The target was a transposase from Bacillota, possibly a single domain of it: MLGVTQMDEKKVLKPIDEMLADPWQVDIQELFEAFVHEPDEIKQNLYNSLYTYILQKRQEDIINRPCFVI

The starting binder was a nanobody of 119 residues: QVQLVESGGGLVQAGGSLRLSCGASGTDYIPDRMGWYRQASGKQRELVASILGFTNPDYADSVKGRFTISRDNAKNTVYLQMNSLKPEDTAVYYCKAERFSPSGALDYWGQGTQVTVSS

Co-folded model of the target and the binder:
């Protein structure tokens, strides 16, 4: 009984964390299309936040990379 | 090929307003960041405003509270609303678009539009 409860506590977060683990594996065009075409304002704001998050993580990754040319 | 075309520049009196537009053509790609830079005669090109995605703007201190950057959600177009214009805002204004990739950022520039603020 005890092990089942602990596994269920992360059921919502694990798929989310896996999706967001690598900002370059996210289909940014699909996320953009979802954002701009969503008719529900609350859900549209969620998609916009995810889109913005991925852009911020991509930018952070680029800024923090060693410069191969220099 | 990506082409950026600025419009909306011109001559305006101090205290006036202008709205710059920049459209991107020749690509299906939605730029990750768009922005406006300016270059006054004899000076280096400087950031005026940029926006990451559609909702994350950044402004030079000299234009905060006077200028507003925005993007059209459905189009590759960025706007700069310039209010309370001063003679020191006189410059060529350039549109910039950025594409992020795993190998770094690619930058695209417009040809510029002249803004002249007379006293």
């Amino acid at each position: 009984m005890l092990g089942v409860t602990q596994m269920d506590e992360k059921k919502v977060l694990k798929p989310i964390d896996e999706m967001l683990a690598d900002p370059w594996q996210v289909d940014i065009q699909e996320l953009f299309e979802a954002f701009v075409h969503e008719p529900d304002e609350i859900k549209q704001n969620l998609y916009n936040s995810l889109y913005t998050y991925i852009l911020q993580k991509r930018q952070e990754d680029i800024i923090n990379r060693p410069c191969f040319v220099i | 090929q990506v082409q950026l075309v600025e419009s909306g520049g011109g001559l305006v009196q101090a205290g006036g307003s202008l709205r710059l537009s920049c459209g991107a053509s020749g690509t299906d790609y939605i730029p990750d960041r768009m922005g406006w830079y300016r270059q006054a005669s004899g000076k280096q090109r400087e950031l005026v405003a940029s926006i990451l995605g559609f909702t994350n703007p950044d402004y030079a201190d000299s234009v905060k509270g006077r200028f507003t950057i925005s993007r059209d959600n459905a189009k590759n177009t960025v706007y700069l609303q310039m209010n309370s214009l001063k003679p020191e805002d006189t410059a060529v204004y350039y549109c910039k678009a950025e594409r992020f990739s795993p190998s770094g950022a690619l930058d695209y520039w417009g040809q510029g539009t002249q803004v002249t603020v007379s006293s």

The site was mostly helical. It ran from the target's aromatic Phe32, Phe35 and Tyr51, past Leu55, to Trp24 and Ile62, with polar Asn48, Gln56, Gln59 and Arg65 along the way. I number each chain sequentially, without an antibody scheme. Every structure and change in binding that I describe was predicted, not measured. The parent always means the best design so far.

## Design 1

The binder bearing threonine 55 to histidine and glycine 104 to asparagine was predicted to engage the target less tightly than the parent. Both positions only grazed the target. His55 brushed the target's Phe35 instead of Thr52, and Asn104 no longer reached its Ile62. Such faint contacts explained little.

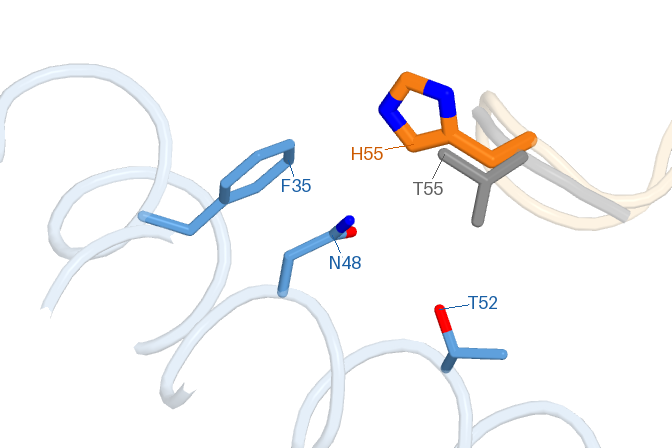
Threonine 55 to histidine, with the old side chain gray, the new one orange, and target Phe35, Asn48 and Thr52 blue. Each close-up shows one of several predicted models, with close polar atoms joined by dashes; the text counts only contacts that most of the models share.

## Design 2

My guess from the prediction was that isoleucine 30 to proline, leucine 52 to valine, glycine 53 to proline and phenylalanine 54 to arginine greatly weakened binding. No reliable complex emerged. In the parent, Phe54 lay against the target's aromatic patch, probably a poor home for a charge, and the prolines may have distorted the loops.

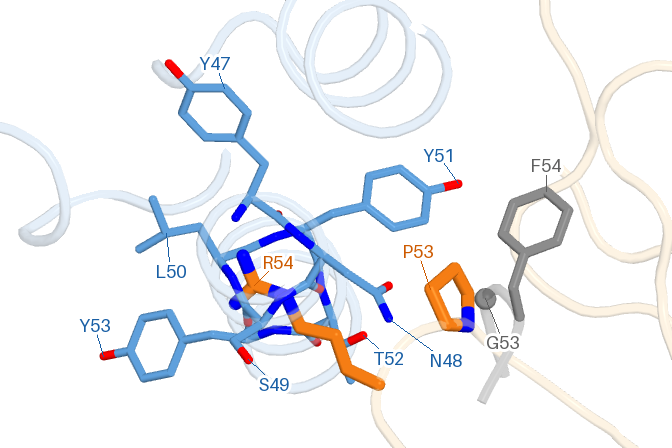
Phenylalanine 54 to arginine and glycine 53 to proline, laid onto the parent's pose beside target Asn48, Tyr51 and Thr52.

## Design 3

Isoleucine 30 to valine and phenylalanine 54 to methionine, versus the parent: stronger predicted binding. Val30 still rested on the target's Phe32. Met54 kept target Phe32 and Phe35 but let go of Tyr51, while the binder's Thr55 gained a hydrogen bond to target Asn48. Flexible methionine may have let the loop settle, though neither mutation was tested alone. This became the parent.

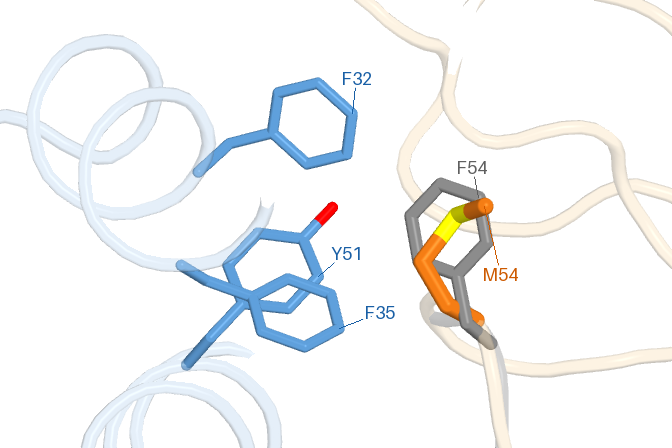
Phenylalanine 54 to methionine, with target Phe32, Phe35 and Tyr51.

## Design 4

With aspartate 32 to lysine, leucine 52 to proline, methionine 54 to leucine and glycine 104 to arginine, the binder was expected to hold far less tightly than the parent. It could not be placed with confidence. The parent's Asp32 and Leu52 both met target Leu55, so a charge reversal and a proline may have disrupted the middle of the interface.

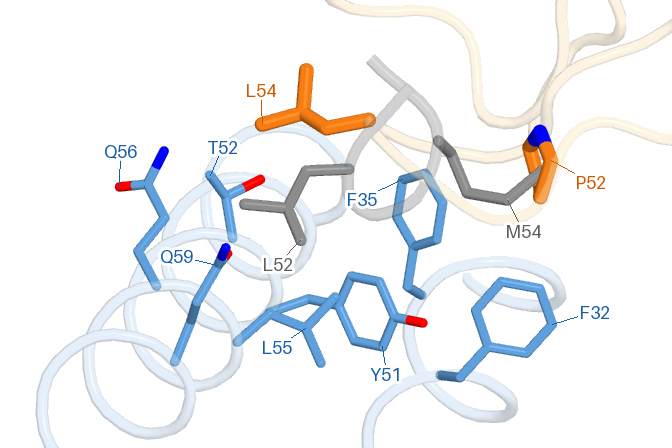
Methionine 54 to leucine and leucine 52 to proline, with target Phe32, Phe35, Leu55 and Gln56.

## Design 5

My reading of the prediction was that valine 30 to leucine and proline 102 to leucine weakened binding. Both positions kept their target partners: Phe32 for the first, Trp24 and Arg65 for the second. However, the binder's framework residue Asn73 came off target Val36, so the added bulk perhaps shifted the nanobody.

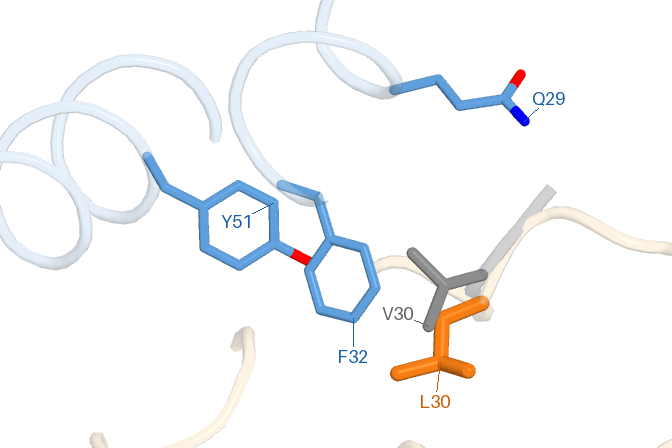
Valine 30 to leucine, with target Gln29, Phe32 and Tyr51.

## Design 6

Asparagine 56 to leucine, serine 101 to tyrosine and aspartate 107 to alanine, against the parent: stronger computed binding. Where Asn56 had skimmed the target's Thr52 and Gln56, Leu56 packed against them. Even polar residues offer carbon surface to a leucine, which made this a plausible source of the gain. Position 101 stayed peripheral, and 107 still had no lasting contact. All three mutations were carried forward.

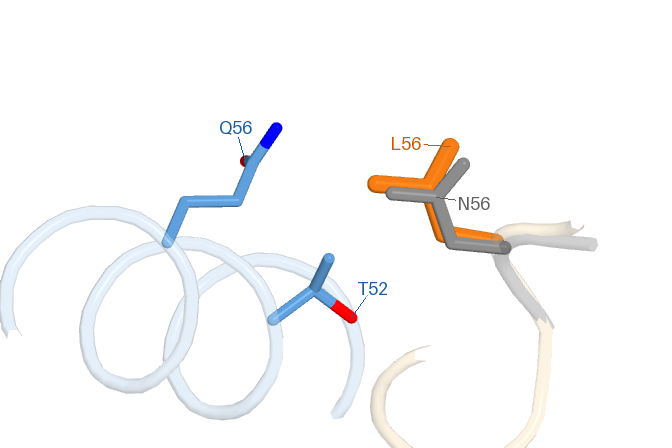
Asparagine 56 to leucine, with target Thr52 and Gln56.

## Design 7

The binder bearing tyrosine 29 to phenylalanine, valine 30 to isoleucine, methionine 54 to phenylalanine and tyrosine 101 to serine was modelled as binding less tightly than the parent. Phe54 recovered the target's Tyr51, but hydrogen bonds vanished between binder Thr55 and target Asn48, and between the backbone of binder position 30 and target Gln29. The extra aromatic packing apparently did not make up for them.

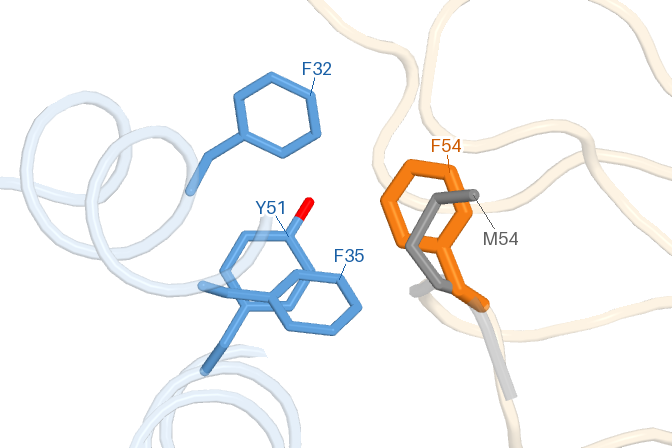
Methionine 54 to phenylalanine, with target Phe32, Phe35 and Tyr51.

## Design 8

My guess, on the computed evidence, was that proline 31 to isoleucine, arginine 33 to lysine, arginine 99 to asparagine and tyrosine 101 to glutamate strengthened binding. Lys33 preserved the hydrogen bond to target Gln59, Ile31 stayed marginal, and Asn99 withdrew from the target. The binder's Tyr29 now packed against target Gln29. Glu101 just reached target Arg65, where opposite charges may have helped. The four went forward together.

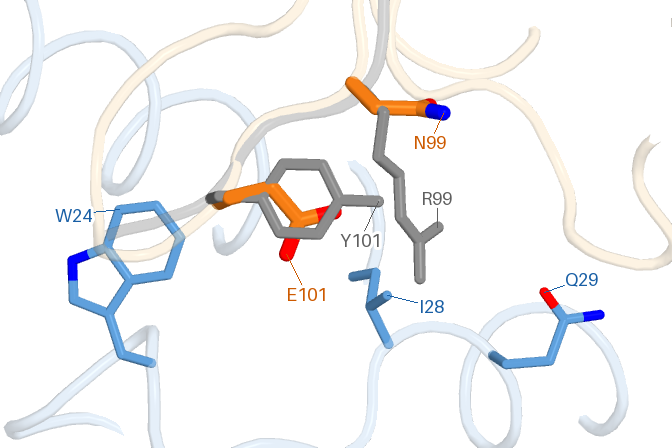
Tyrosine 101 to glutamate and arginine 99 to asparagine, with target Trp24, Ile28 and Gln29.

## Design 9

Leucine 52 to methionine, phenylalanine 100 to tryptophan and proline 102 to glycine, versus the parent: weaker predicted binding. Trp100 gained the target's Leu55 but gave up Trp24 and Arg58. Gly102 kept the backbone bond to target Arg65 but had no side chain to cover Trp24. Met52 reached target Gln59, possibly displacing the binder's Lys33, whose hydrogen bond there disappeared.

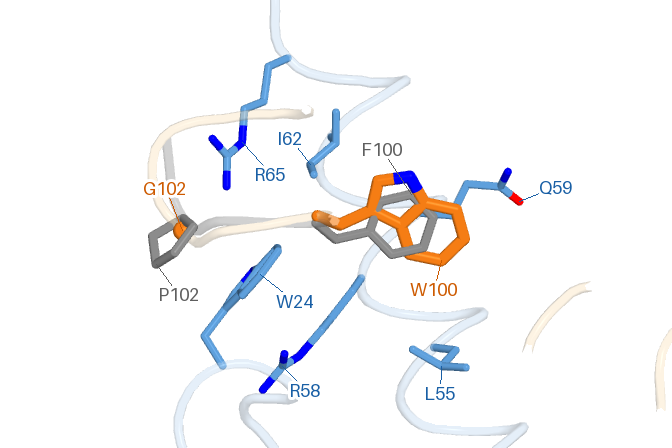
Phenylalanine 100 to tryptophan and proline 102 to glycine, with target Trp24, Leu55, Arg58 and Arg65.

## Design 10

Carrying leucine 52 to phenylalanine, phenylalanine 100 to asparagine and glutamate 101 to aspartate, the binder was predicted to grip far less tightly than the parent. Phe100 had spanned the target's Trp24, Arg58, Gln59 and Ile62, whereas small, polar Asn100 held only Ile62, probably a costly loss. Again a longer residue at 52 reached target Gln59, and again the binder's Lys33 lost its bond.

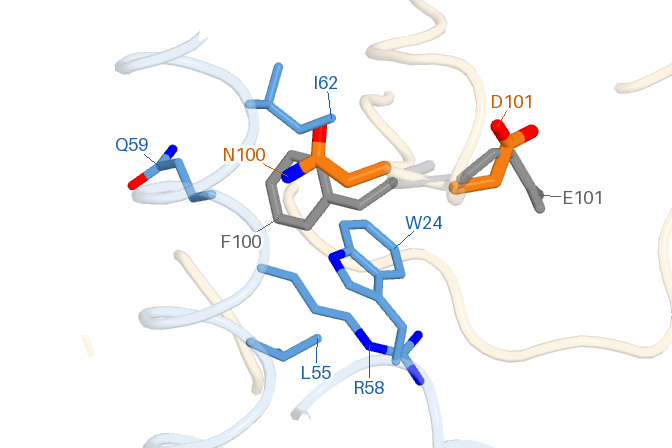
Phenylalanine 100 to asparagine and glutamate 101 to aspartate, with target Trp24, Arg58, Gln59 and Ile62.

## Design 11

I took from the prediction that leucine 52 to valine, glycine 53 to serine and leucine 56 to tyrosine weakened binding sharply. Ser53 added packing and a hydrogen bond at target Thr52, and Tyr56 kept leucine's partners. Yet the binder's Val52, Met54 and Asn73 lost the target's Gln56, Phe32 and Val36, respectively. The new contacts may have come at the price of the wider fit.

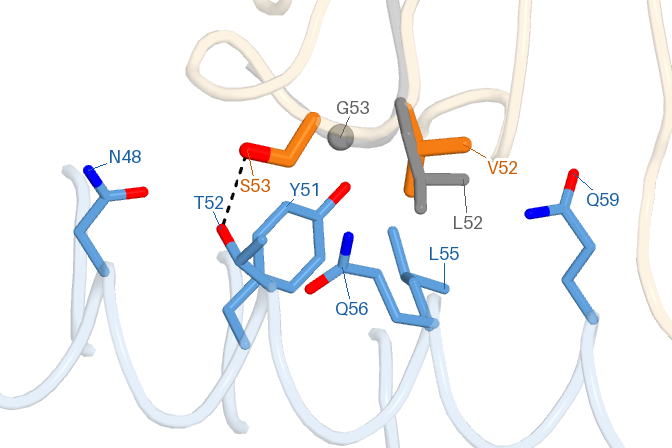
Leucine 52 to valine and glycine 53 to serine, with target Tyr51, Thr52, Leu55 and Gln56.

## Design 12

The binder bearing aspartate 32 to leucine, glutamate 101 to phenylalanine and glycine 104 to tyrosine was expected to engage far less tightly than the parent. There was no trustworthy pose to inspect. Removing two negative charges may have hurt at a site containing the target's Arg58 and Arg65, or tyrosine may not have fitted where glycine had.

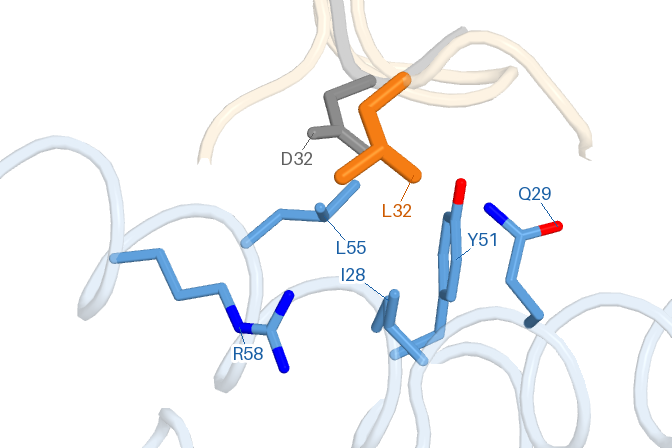
Aspartate 32 to leucine, with target Tyr51, Leu55 and Arg58.

## Design 13

Tyrosine 29 to glutamine and proline 102 to isoleucine, against the parent: about equivalent in predicted binding. Position 29 still lay against the target's Gln29. Ile102 covered target Trp24 much as proline had, and kept the backbone bond to Arg65. With no clear gain, the parent stayed.

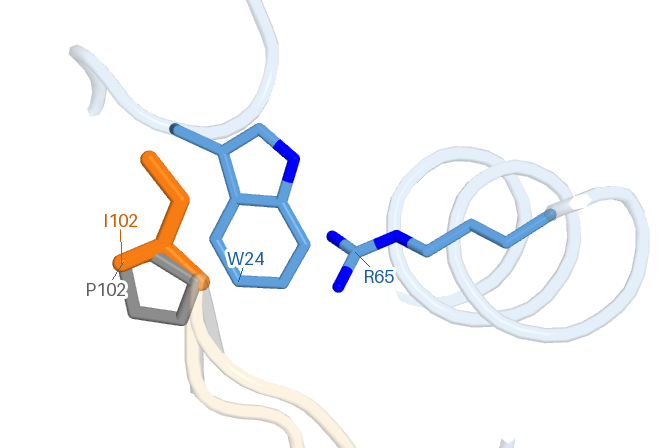
Proline 102 to isoleucine, with target Trp24 and Arg65.

## Design 14

My guess from the modelled result was that aspartate 32 to arginine, leucine 52 to tyrosine, leucine 56 to valine and phenylalanine 100 to tryptophan greatly weakened binding. No dependable arrangement was found. Three central side chains had grown at once, so crowding was possible, as was a penalty for reversing the charge at 32.

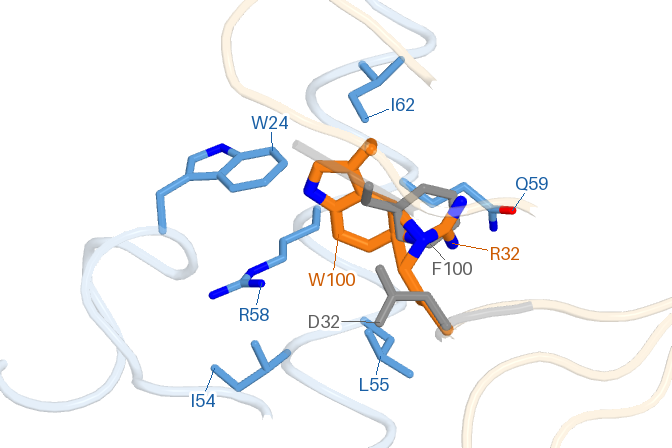
Phenylalanine 100 to tryptophan and aspartate 32 to arginine, laid onto the parent's pose beside target Trp24, Leu55 and Arg58.

## Design 15

With tyrosine 29 to phenylalanine, lysine 33 to arginine, methionine 54 to phenylalanine and glutamate 101 to leucine, the binder was predicted to hold less tightly than the parent. Positions 29, 33 and 101 kept their contacts. As in design 7, Phe54 regained target Tyr51 while the binder's Thr55 lost its bond to Asn48, which again suggested an unfavorable trade.

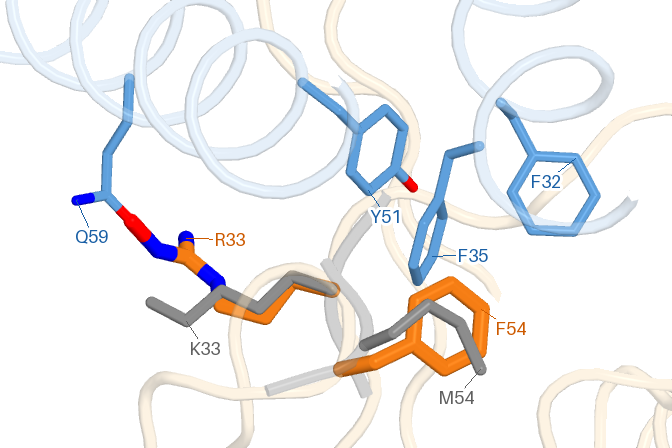
Methionine 54 to phenylalanine and lysine 33 to arginine, with target Phe32, Phe35, Tyr51 and Gln59.

## Design 16

Aspartate 28 to leucine, threonine 55 to phenylalanine, leucine 56 to lysine and serine 103 to tryptophan, versus the parent: far weaker computed binding. Lacking a hydroxyl, Phe55 gave up the bond to target Asn48. It lay on target Thr52 and Gln56 instead, while Lys56 made no lasting contact and the binder's Asn73 left Val36. A new backbone bond from Trp103 to target Arg65 apparently could not compensate.

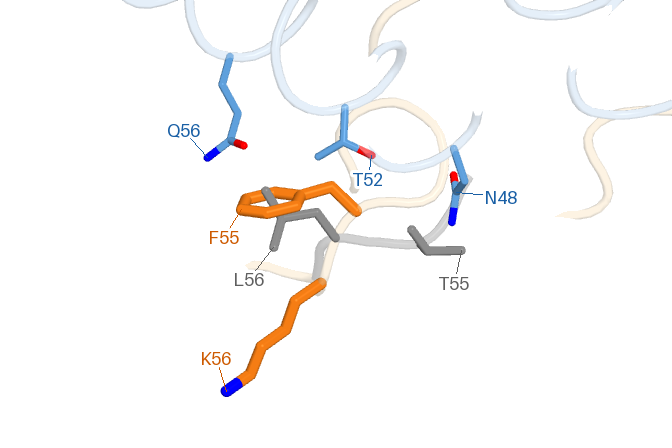
Threonine 55 to phenylalanine and leucine 56 to lysine, with target Asn48, Thr52 and Gln56.

## What the predictions favored

The best was design 8, which also carried the mutations retained from designs 3 and 6, and it was predicted to bind far better than the start. Here is its sequence: QVQLVESGGGLVQAGGSLRLSCGASGTDYVIDKMGWYRQASGKQRELVASILGMTLPDYADSVKGRFTISRDNAKNTVYLQMNSLKPEDTAVYYCKAENFEPSGALAYWGQGTQVTVSS

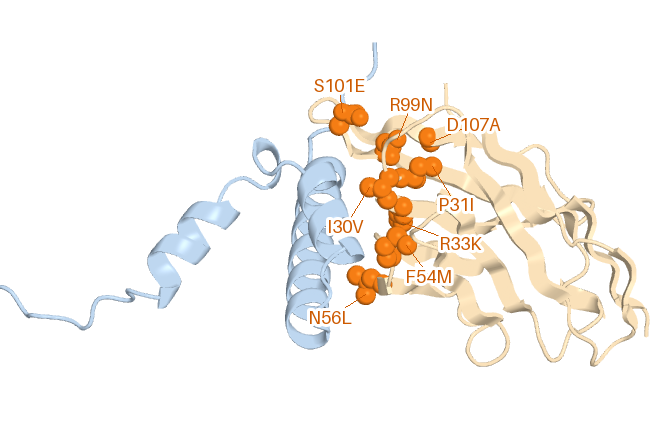
The whole final complex, with the target pale blue, the binder pale orange, and side chains that differ from the start as orange spheres.

So what did this target want? Mutations always came in groups, so my answer for each position is an inference.

At the aromatic end, the predictions favored modest hydrophobic side chains: Val30 on the target's Phe32, and flexible Met54 on its Phe32 and Phe35. In the middle they favored Leu52 on target Leu55 and Gln56, and Leu56 on Thr52 and Gln56. At the other end they favored a phenyl ring at 100, spanning target Trp24, Arg58, Gln59 and Ile62. Beside it, position 102 covered Trp24 and bonded through its backbone to Arg65, with proline or apparently isoleucine.

Around that packing, they favored hydrogen bonds from the binder's Thr55 to target Asn48, from Lys33 to Gln59, and from the Val30 backbone to Gln29, along with framework Asn73 resting on Val36.

As for what to avoid, every design that replaced the binder's Asp32 lost a reliable pose, and every one that replaced Leu52, Gly53, Thr55, Phe100 or Gly104, or restored Phe54, fared worse. The predictions favored side chains that filled the available surface while leaving neighboring contacts and hydrogen bonds intact.